Engineer: The target is an SRPBCC domain-containing protein from Mesorhizobium: MDRKLVEPDVSDRPHDTRVERVMSASCQAIYRSFTTDWEGWFALEGALIADPVLNGQLFFVVEHEGKRHPHYGRFLTLEPDRKVELTWLTGTDGTQGAETVLSVDLEPRAGGCTLTLIHRGFYDQEHADHHGKSWEQILAGLDKRLTN

The starting antibody Fv, numbered sequentially along each chain, is: VH: QVQLQQSDAELVKPGASVKISCKASGYTSTSYYMHWVKQKPEQGLEWIGYISLDRGKTKYNEKFKGKATLTADKSSSTAYMQLNSLTSEDSAVYFCKMSSLDYWGQGTTLTVSS VL: DIVMTQSQKFMSTSLGNRVSVTCKASQNLDRMLAWFQQKPGQSPKTLIYSASTRASGVPDRFTGSGSGTDFTLTINNVQSEDLAEYFCQQLWSVPLTFGGGTKLEIK

This is the structural model for those sequences.
Amino acid sequence: MDRKLVEPDVSDRPHDTRVERVMSASCQAIYRSFTTDWEGWFALEGALIADPVLNGQLFFVVEHEGKRHPHYGRFLTLEPDRKVELTWLTGTDGTQGAETVLSVDLEPRAGGCTLTLIHRGFYDQEHADHHGKSWEQILAGLDKRLTN
Amino acid sequence: QVQLQQSDAELVKPGASVKISCKASGYTSTSYYMHWVKQKPEQGLEWIGYISLDRGKTKYNEKFKGKATLTADKSSSTAYMQLNSLTSEDSAVYFCKMSSLDYWGQGTTLTVSS
Amino acid sequence: DIVMTQSQKFMSTSLGNRVSVTCKASQNLDRMLAWFQQKPGQSPKTLIYSASTRASGVPDRFTGSGSGTDFTLTINNVQSEDLAEYFCQQLWSVPLTFGGGTKLEIK
Repeated sequence: MDRKLVEPDVSDRPHDTRVERVMSASCQAIYRSFTTDWEGWFALEGALIADPVLNGQLFFVVEHEGKRHPHYGRFLTLEPDRKVELTWLTGTDGTQGAETVLSVDLEPRAGGCTLTLIHRGFYDQEHADHHGKSWEQILAGLDKRLTN
Repeated sequence: QVQLQQSDAELVKPGASVKISCKASGYTSTSYYMHWVKQKPEQGLEWIGYISLDRGKTKYNEKFKGKATLTADKSSSTAYMQLNSLTSEDSAVYFCKMSSLDYWGQGTTLTVSS
Repeated sequence: DIVMTQSQKFMSTSLGNRVSVTCKASQNLDRMLAWFQQKPGQSPKTLIYSASTRASGVPDRFTGSGSGTDFTLTINNVQSEDLAEYFCQQLWSVPLTFGGGTKLEIK
């Protein structure tokens, strides 16, 4: 099989958000969470496909207020324990059907890992800002889960 | 290369229990879910449940609660399924499957015979 | 539980033909449907994820289509090695149920 990587074109969707957080969890644990281990911290258990190879599929469901929200993606960059880049496509209350890009960079630190998350390709800044605020809360929860 | 190796075929008496193993090799992450699937001739495939290998968290198809018990040994990357109170209806081929990587074990044939 | 129905249990075709295997869900799956191929005496192998995405190493002659409740696996230019049983499985919610299967015979 020969599947060519197709980079998303976000030039007409220039809005983004950036979150930086010093995590107590290791870079390895965080990397696994953003590749194979989505269930339990973000994804609804039993509804995950993750194939962390170039252009590999990512799919999962998030349950919120009794509704299920599918999340579609594909892996763009995989540098073990250092970087994960993937596409992120959700519905009306998320990316509005746009194929956005999520980049997670991990830098080792004594006693933890510095995480930088950039989520880009939004139609407007309001949705980008909302995702940024959501990511701040989500990452804090992930860190607690990985260190508990 | 990822490989899922299941334990050998079993021939057992009704009322007994059996424990089937599934060992993963060639995969560097231990944070994955192992699924179990039952296949009987003419009845197709049935999803039994899954277990998270590193955390031991399980989810069962209600049909198999009380029949199947899923466990895991993270240190050996091995998942186990115990089947209790065996009857002829439990005679089947049982597969393990890694949830996100499309890797199936070779199957374990269970025959329950008096 | 989501019921997956494959209405044709058997299908027969000739080499080079086109066949379509159908799968119907009792509720909306969006695109969360997989197709599997199982040859006699073998473990299942995944052909299609997310209704239409081919798994690694799967020939272009296998295509998946549909969304919601109605899904189709199409095999173009059928080859002798396509003699197998084909199953759909929903990946939307546990229990992750399978269709009853469709056996493809080549005559």

Analyst: All structures and binding outcomes here come from computed predictions, not measurements.

Engineer: The first mutant has S to Y at VH position 29, S to T at VH 99 and S to R at VL 56. Is it a poorer binder than the starting design?

Analyst: No, it is predicted to bind better and becomes the current lead. In CDR-H3, S99 only grazes target L48, whereas T99 packs against target E39, G46 and L48. VL R56 forms a salt bridge with target D51, despite the like charge of target R3 nearby. VH Y29 merely brushes target R32. The pose also shifts, so no single mutation can take the credit.

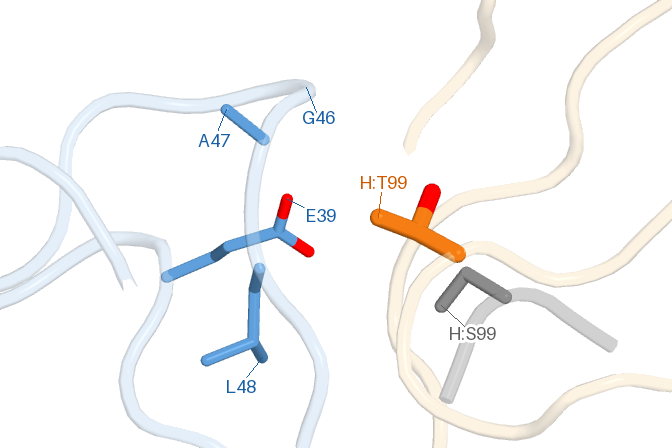
S to T at VH 99 near target E39, G46 and L48, with the old side chain gray, the new one orange and the target blue. Only one of the repeated predictions is pictured each time, with dashes for its possible hydrogen bonds; the text counts only contacts that most of the models share.

Engineer: Characterise the effect of L to S at VH 101, S to R at VL 50 and L to R at VL 96.

Analyst: Very unfavourable: predicted binding suffers badly, and no reliable pose emerges. In the lead, VL S50 lies against target F59 and VL L96 against target G46. Long, charged arginines may fit poorly there, though the VH mutation could also contribute.

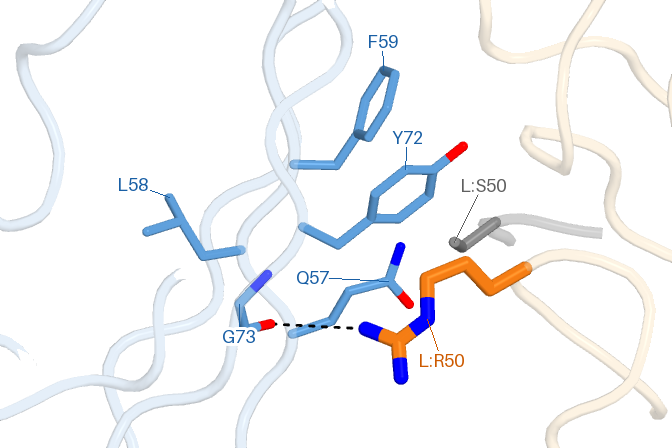
S to R at VL 50 near target Q57, F59 and Y72.

Engineer: With R to V at VL 31, R to E at VL 56 and L to I at VL 91, does the antibody retain less affinity?

Analyst: Yes, far less in the prediction, which cannot place it confidently. The lead's R31 rests on target Y72, and its L91 on target I49 and F59. E56 would replace the salt bridge to target D51 with facing negative charges, one plausible cause.

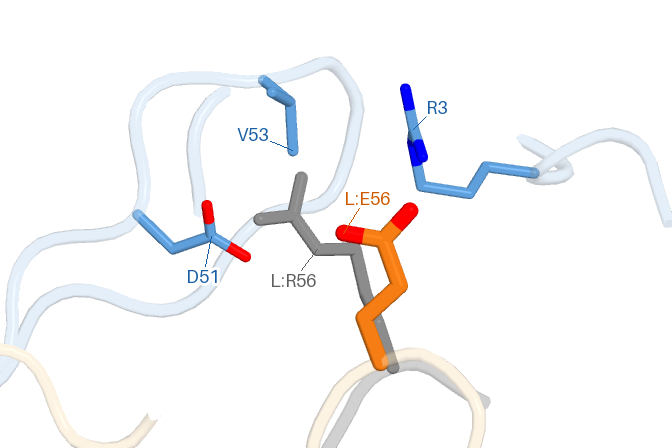
R to E at VL 56, overlaid on the earlier pose, near target R3, D51 and V53.

Engineer: Do L to I at VH 101 and L to F at VL 91 reduce the hold on the target?

Analyst: No, the predicted hold becomes firmer, and this is now the current lead. In CDR-L3, L91 packs against target I49 and F59, while F91 meets A47 and I49. A broad ring may suit this hydrophobic patch. VH 101 goes from grazing target A50 and P52 to having no stable contact, but its contribution cannot be separated.

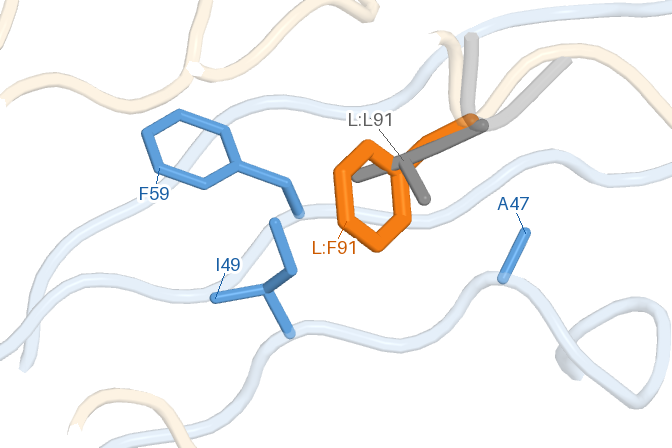
L to F at VL 91 near target A47, I49 and F59.

Engineer: How's binding affected by Y to T at VH 29 and S to K at VH 31?

Analyst: Very negatively, in the model. Y29 rests on target T36 in the lead, and T29 loses that contact. K31 packs against target D37, which S31 only skims, but the opposite charges form no salt bridge. VL R56 also loses its packing with target V53, and VL F91 with A47.

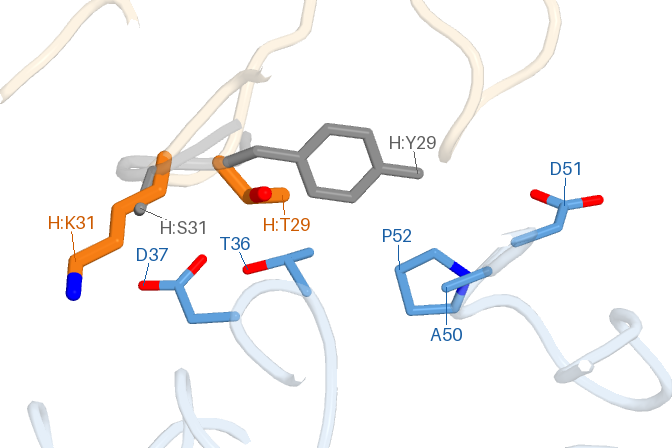
Y to T at VH 29 and S to K at VH 31 near target T36 and D37.

Engineer: Is the mutant with Y to F at VH 50 a poorer binder than the current lead?

Analyst: No, it is predicted to be better and takes over as lead. Both rings pack against target E45 and G46 from CDR-H2. The tyrosine hydroxyl bonds to E45 in the starting design but not in the lead being mutated. Removing it may avoid burying an unpaired polar group, though the contacts themselves show no difference.

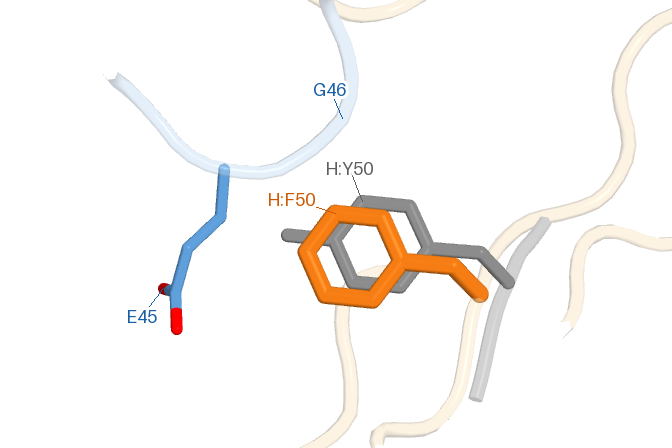
Y to F at VH 50 near target E45 and G46.

Engineer: What is the effect of Y to S at VH 29, F to Y at VH 50 and F to S at VL 91?

Analyst: Predicted binding suffers greatly, with no dependable pose. VH Y29 barely reaches target R32, and Y50 is already known to be less favoured. Serine at VL 91 gives up a ring that here covers target A47, I49 and F59, probably leaving a hydrophobic gap.

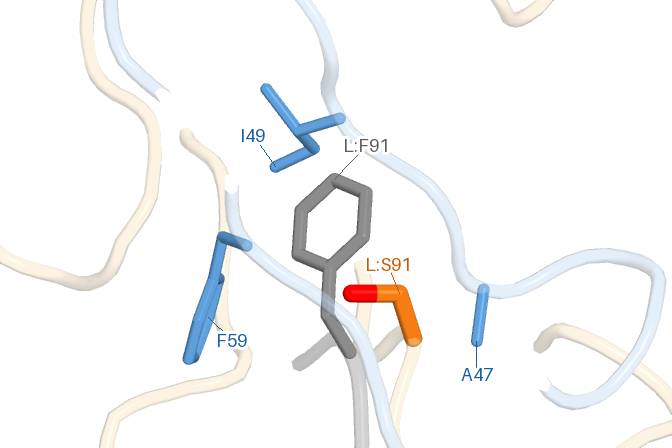
F to S at VL 91 near target A47, I49 and F59.

Engineer: Does the mutant with Y to F at VH 29, F to D at VH 50 and K to H at VH 57 retain less affinity?

Analyst: Yes, much less is expected, and its placement is uncertain. D50 would put a negative charge where the ring meets target E45, while mostly neutral histidine would likely lose K57's salt bridge to that same glutamate. The lost hydroxyl at VH 29 cannot be judged separately.

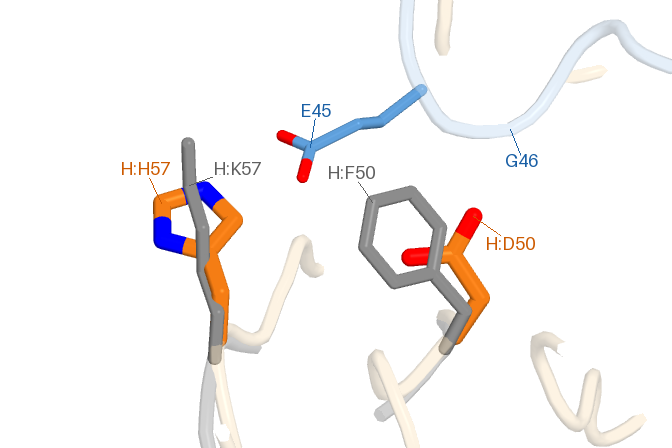
F to D at VH 50 and K to H at VH 57, overlaid on the earlier pose, near target E45 and G46.

Engineer: Does L to V at VH 53 loosen the hold?

Analyst: No, the modelled hold tightens, making this the current lead. Neither residue steadily touches the target, so the effect is probably indirect. VH T99 gains hydrogen bonds to the backbone of target L48 and A50, and VH I101 now packs against target P52, although VL F91 leaves target A47.

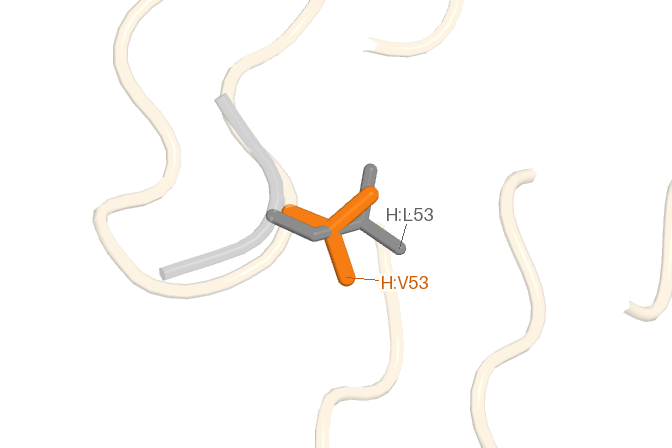
L to V at VH 53, with no target residue close enough to draw.

Engineer: How's binding affected by T to F at VH 99 and R to L at VL 56?

Analyst: It is predicted to fall sharply. F99 loses threonine's hydrogen bonds and only skims target G46, L48 and I49, perhaps being too bulky to sit close to that strand. L56 packs against target R3 but cannot keep the salt bridge to D51. VH S100 picks up a backbone bond to target A50, while VH D102 loses its own.

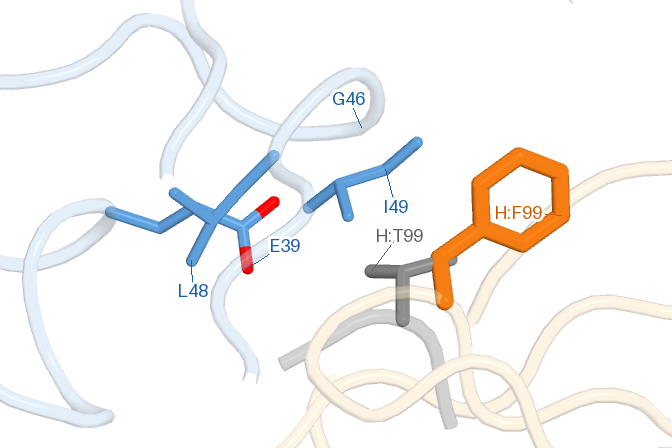
T to F at VH 99 near target G46, L48 and I49.

Engineer: Take Y to N at VH 29, S to R at VH 52 and T to A at VL 53. Is that a poorer binder?

Analyst: No, a better one by prediction, and it becomes the current lead. N29 keeps tyrosine's packing against target R32 and adds a hydrogen bond to D37, for which its amide is a good donor. VH 52 goes from no stable contact to grazing target G40, and VL A53 meets target Q57 as threonine does. The new bond may help, but it is not isolated.

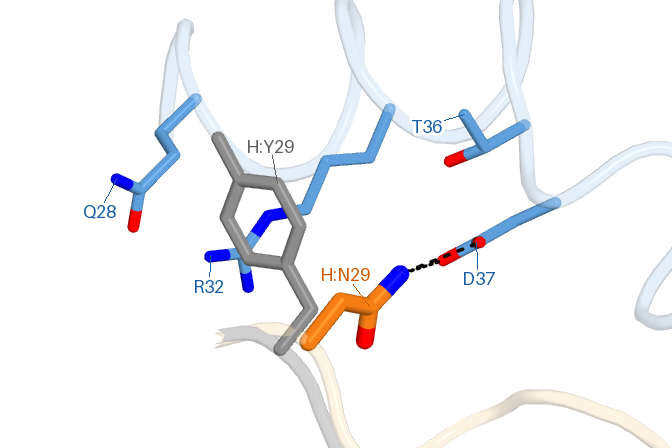
Y to N at VH 29 near target R32, T36 and D37.

Engineer: Characterise the effect of D to P at VL 30.

Analyst: Strongly unfavourable for predicted binding. Both residues pack against target P70 and hydrogen-bond to Y72, proline through its backbone. VL W92 and S93 even gain contacts. However, VH N29 loses its bond to target D37, and VH T99 its bonds to L48 and A50. Proline may reshape CDR-L1 enough to disturb how the whole Fv sits.

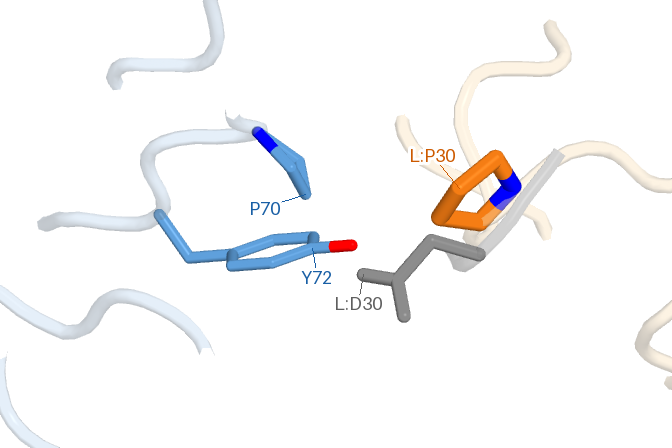
D to P at VL 30 near target P70 and Y72.

Engineer: With K to A at VH 97, S to A at VH 100 and D to Y at VH 102, is less affinity retained?

Analyst: Yes, far less, as computed. Position 97 loses its light touch on target I49, and 100 still only skims the surface. Y102 packs against and hydrogen-bonds to target D51, but gives up D102's packing on I49 and backbone bond to A50. VH T99's bonds go too, suggesting that CDR-H3 slips out of alignment with the target strand.

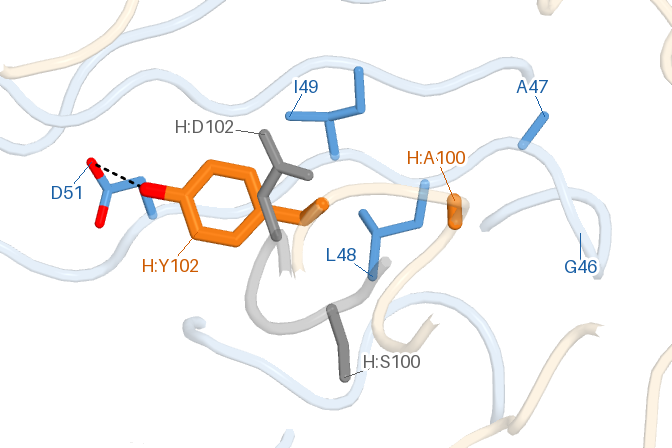
S to A at VH 100 and D to Y at VH 102, with the old binder overlaid on the new pose, near target L48, I49 and D51.

Engineer: Do S to M at VL 50, F to Y at VL 91 and L to N at VL 96 weaken the hold?

Analyst: Yes, the predicted hold is greatly reduced, with no trustworthy pose. Methionine may crowd target F59 and Y72, where serine fits. The other mutations put polar groups where F91 meets target L48, I49 and F59 and where L96 meets G46, and burying those could be costly.

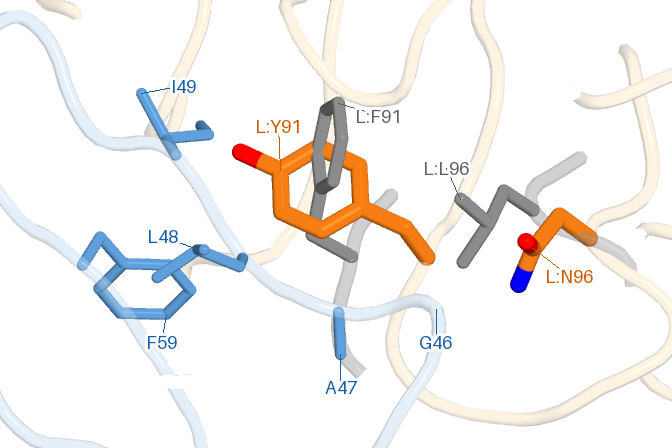
F to Y at VL 91 and L to N at VL 96 near target G46, I49 and F59.

Engineer: How does binding respond to T to P at VH 99, D to S at VL 30 and Y to N at VL 49?

Analyst: Very badly in the prediction, which finds no convincing pose. Proline lacks both threonine's hydroxyl and a backbone NH for bonding to the target strand. S30 may not reach target Y72, and N49 is too small to replace a framework tyrosine spanning target I49, D51, Q57 and F59. Any of these could matter.

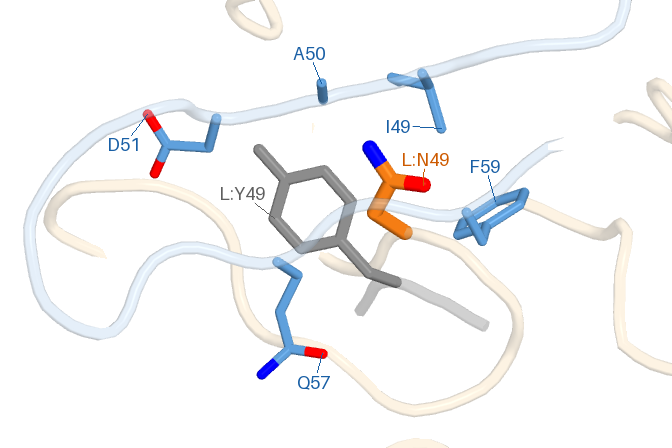
Y to N at VL 49, overlaid on the earlier pose, near target I49, D51, Q57 and F59.

Engineer: Is the mutant with W to P at VL 92 a poorer binder?

Analyst: Yes, it is predicted to be much poorer. Tryptophan packs against target R68 and P70 and forms a backbone hydrogen bond to R68, whereas proline meets only target A47. The pose shifts, and VH N29 loses target R32 and D37. W92 appears to anchor this edge of the interface.

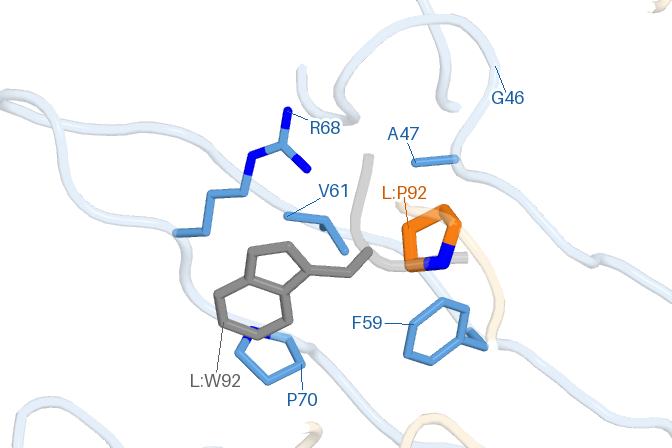
W to P at VL 92 near target A47, R68 and P70.

Engineer: What is the effect of K to E at VH 97, I to V at VH 101 and L to Q at VL 29?

Analyst: Predicted binding suffers heavily. The shorter V101 only grazes target A50, where isoleucine packs against T36 and P52. E97 loses lysine's faint contact with target I49, while VL 29 brushes target Y72 either way. VH T99 again loses its bonds to the target backbone.

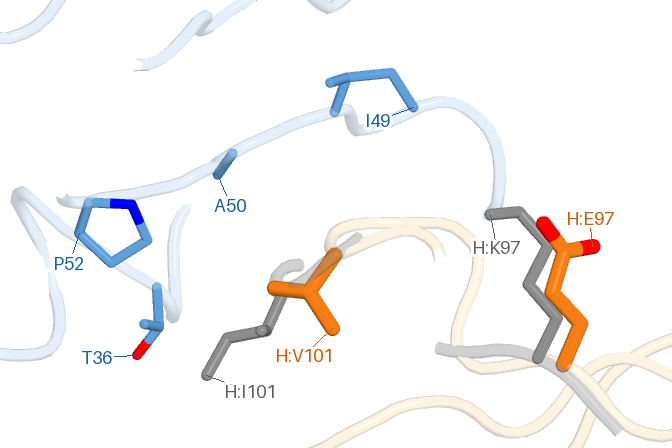
I to V at VH 101 and K to E at VH 97 near target T36, I49, A50 and P52.

Engineer: Which design is best overall?

Analyst: It is the current lead, with a confidently modelled interface and far better predicted binding than the start: VH: QVQLQQSDAELVKPGASVKISCKASGYTNTSYYMHWVKQKPEQGLEWIGFIRVDRGKTKYNEKFKGKATLTADKSSSTAYMQLNSLTSEDSAVYFCKMTSIDYWGQGTTLTVSS VL: DIVMTQSQKFMSTSLGNRVSVTCKASQNLDRMLAWFQQKPGQSPKTLIYSASARARGVPDRFTGSGSGTDFTLTINNVQSEDLAEYFCQQFWSVPLTFGGGTKLEIK

It carries VH N29, F50, R52, V53, T99 and I101, and VL A53, R56 and F91.

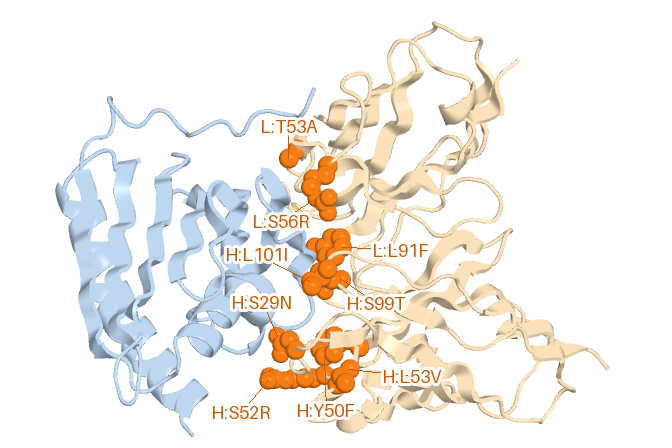
The whole final complex, with the target pale blue, the binder pale orange and side chains that differ from the start as orange spheres.

Engineer: What does this target want from a binder?

Analyst: The predictions favour CDR-H3 lying closely along target L48 to A50, with a small polar threonine at VH 99, a backbone bond from VH D102 and hydrophobic VH I101 against target P52. Target I49 and F59 suit the aromatic rings of VL Y49 and F91, with small VL S50 alongside. Target R68, P70 and Y72 favour a large ring at VL 92 and a hydrogen-bonding aspartate at VL 30.

The target's acids suit complementary partners: VH N29 and S31 for D37, VH Y33 and K57 for E45, and VL R56 for D51. VH 50 prefers phenylalanine to tyrosine.

The predictions argue against proline at VL 30 or 92. Less certainly, since those mutations come in groups, they disfavour bulk or proline at VH 99, long side chains at VL 50, polar ones at VL 91 or 96, and negative charge facing target E45 or D51.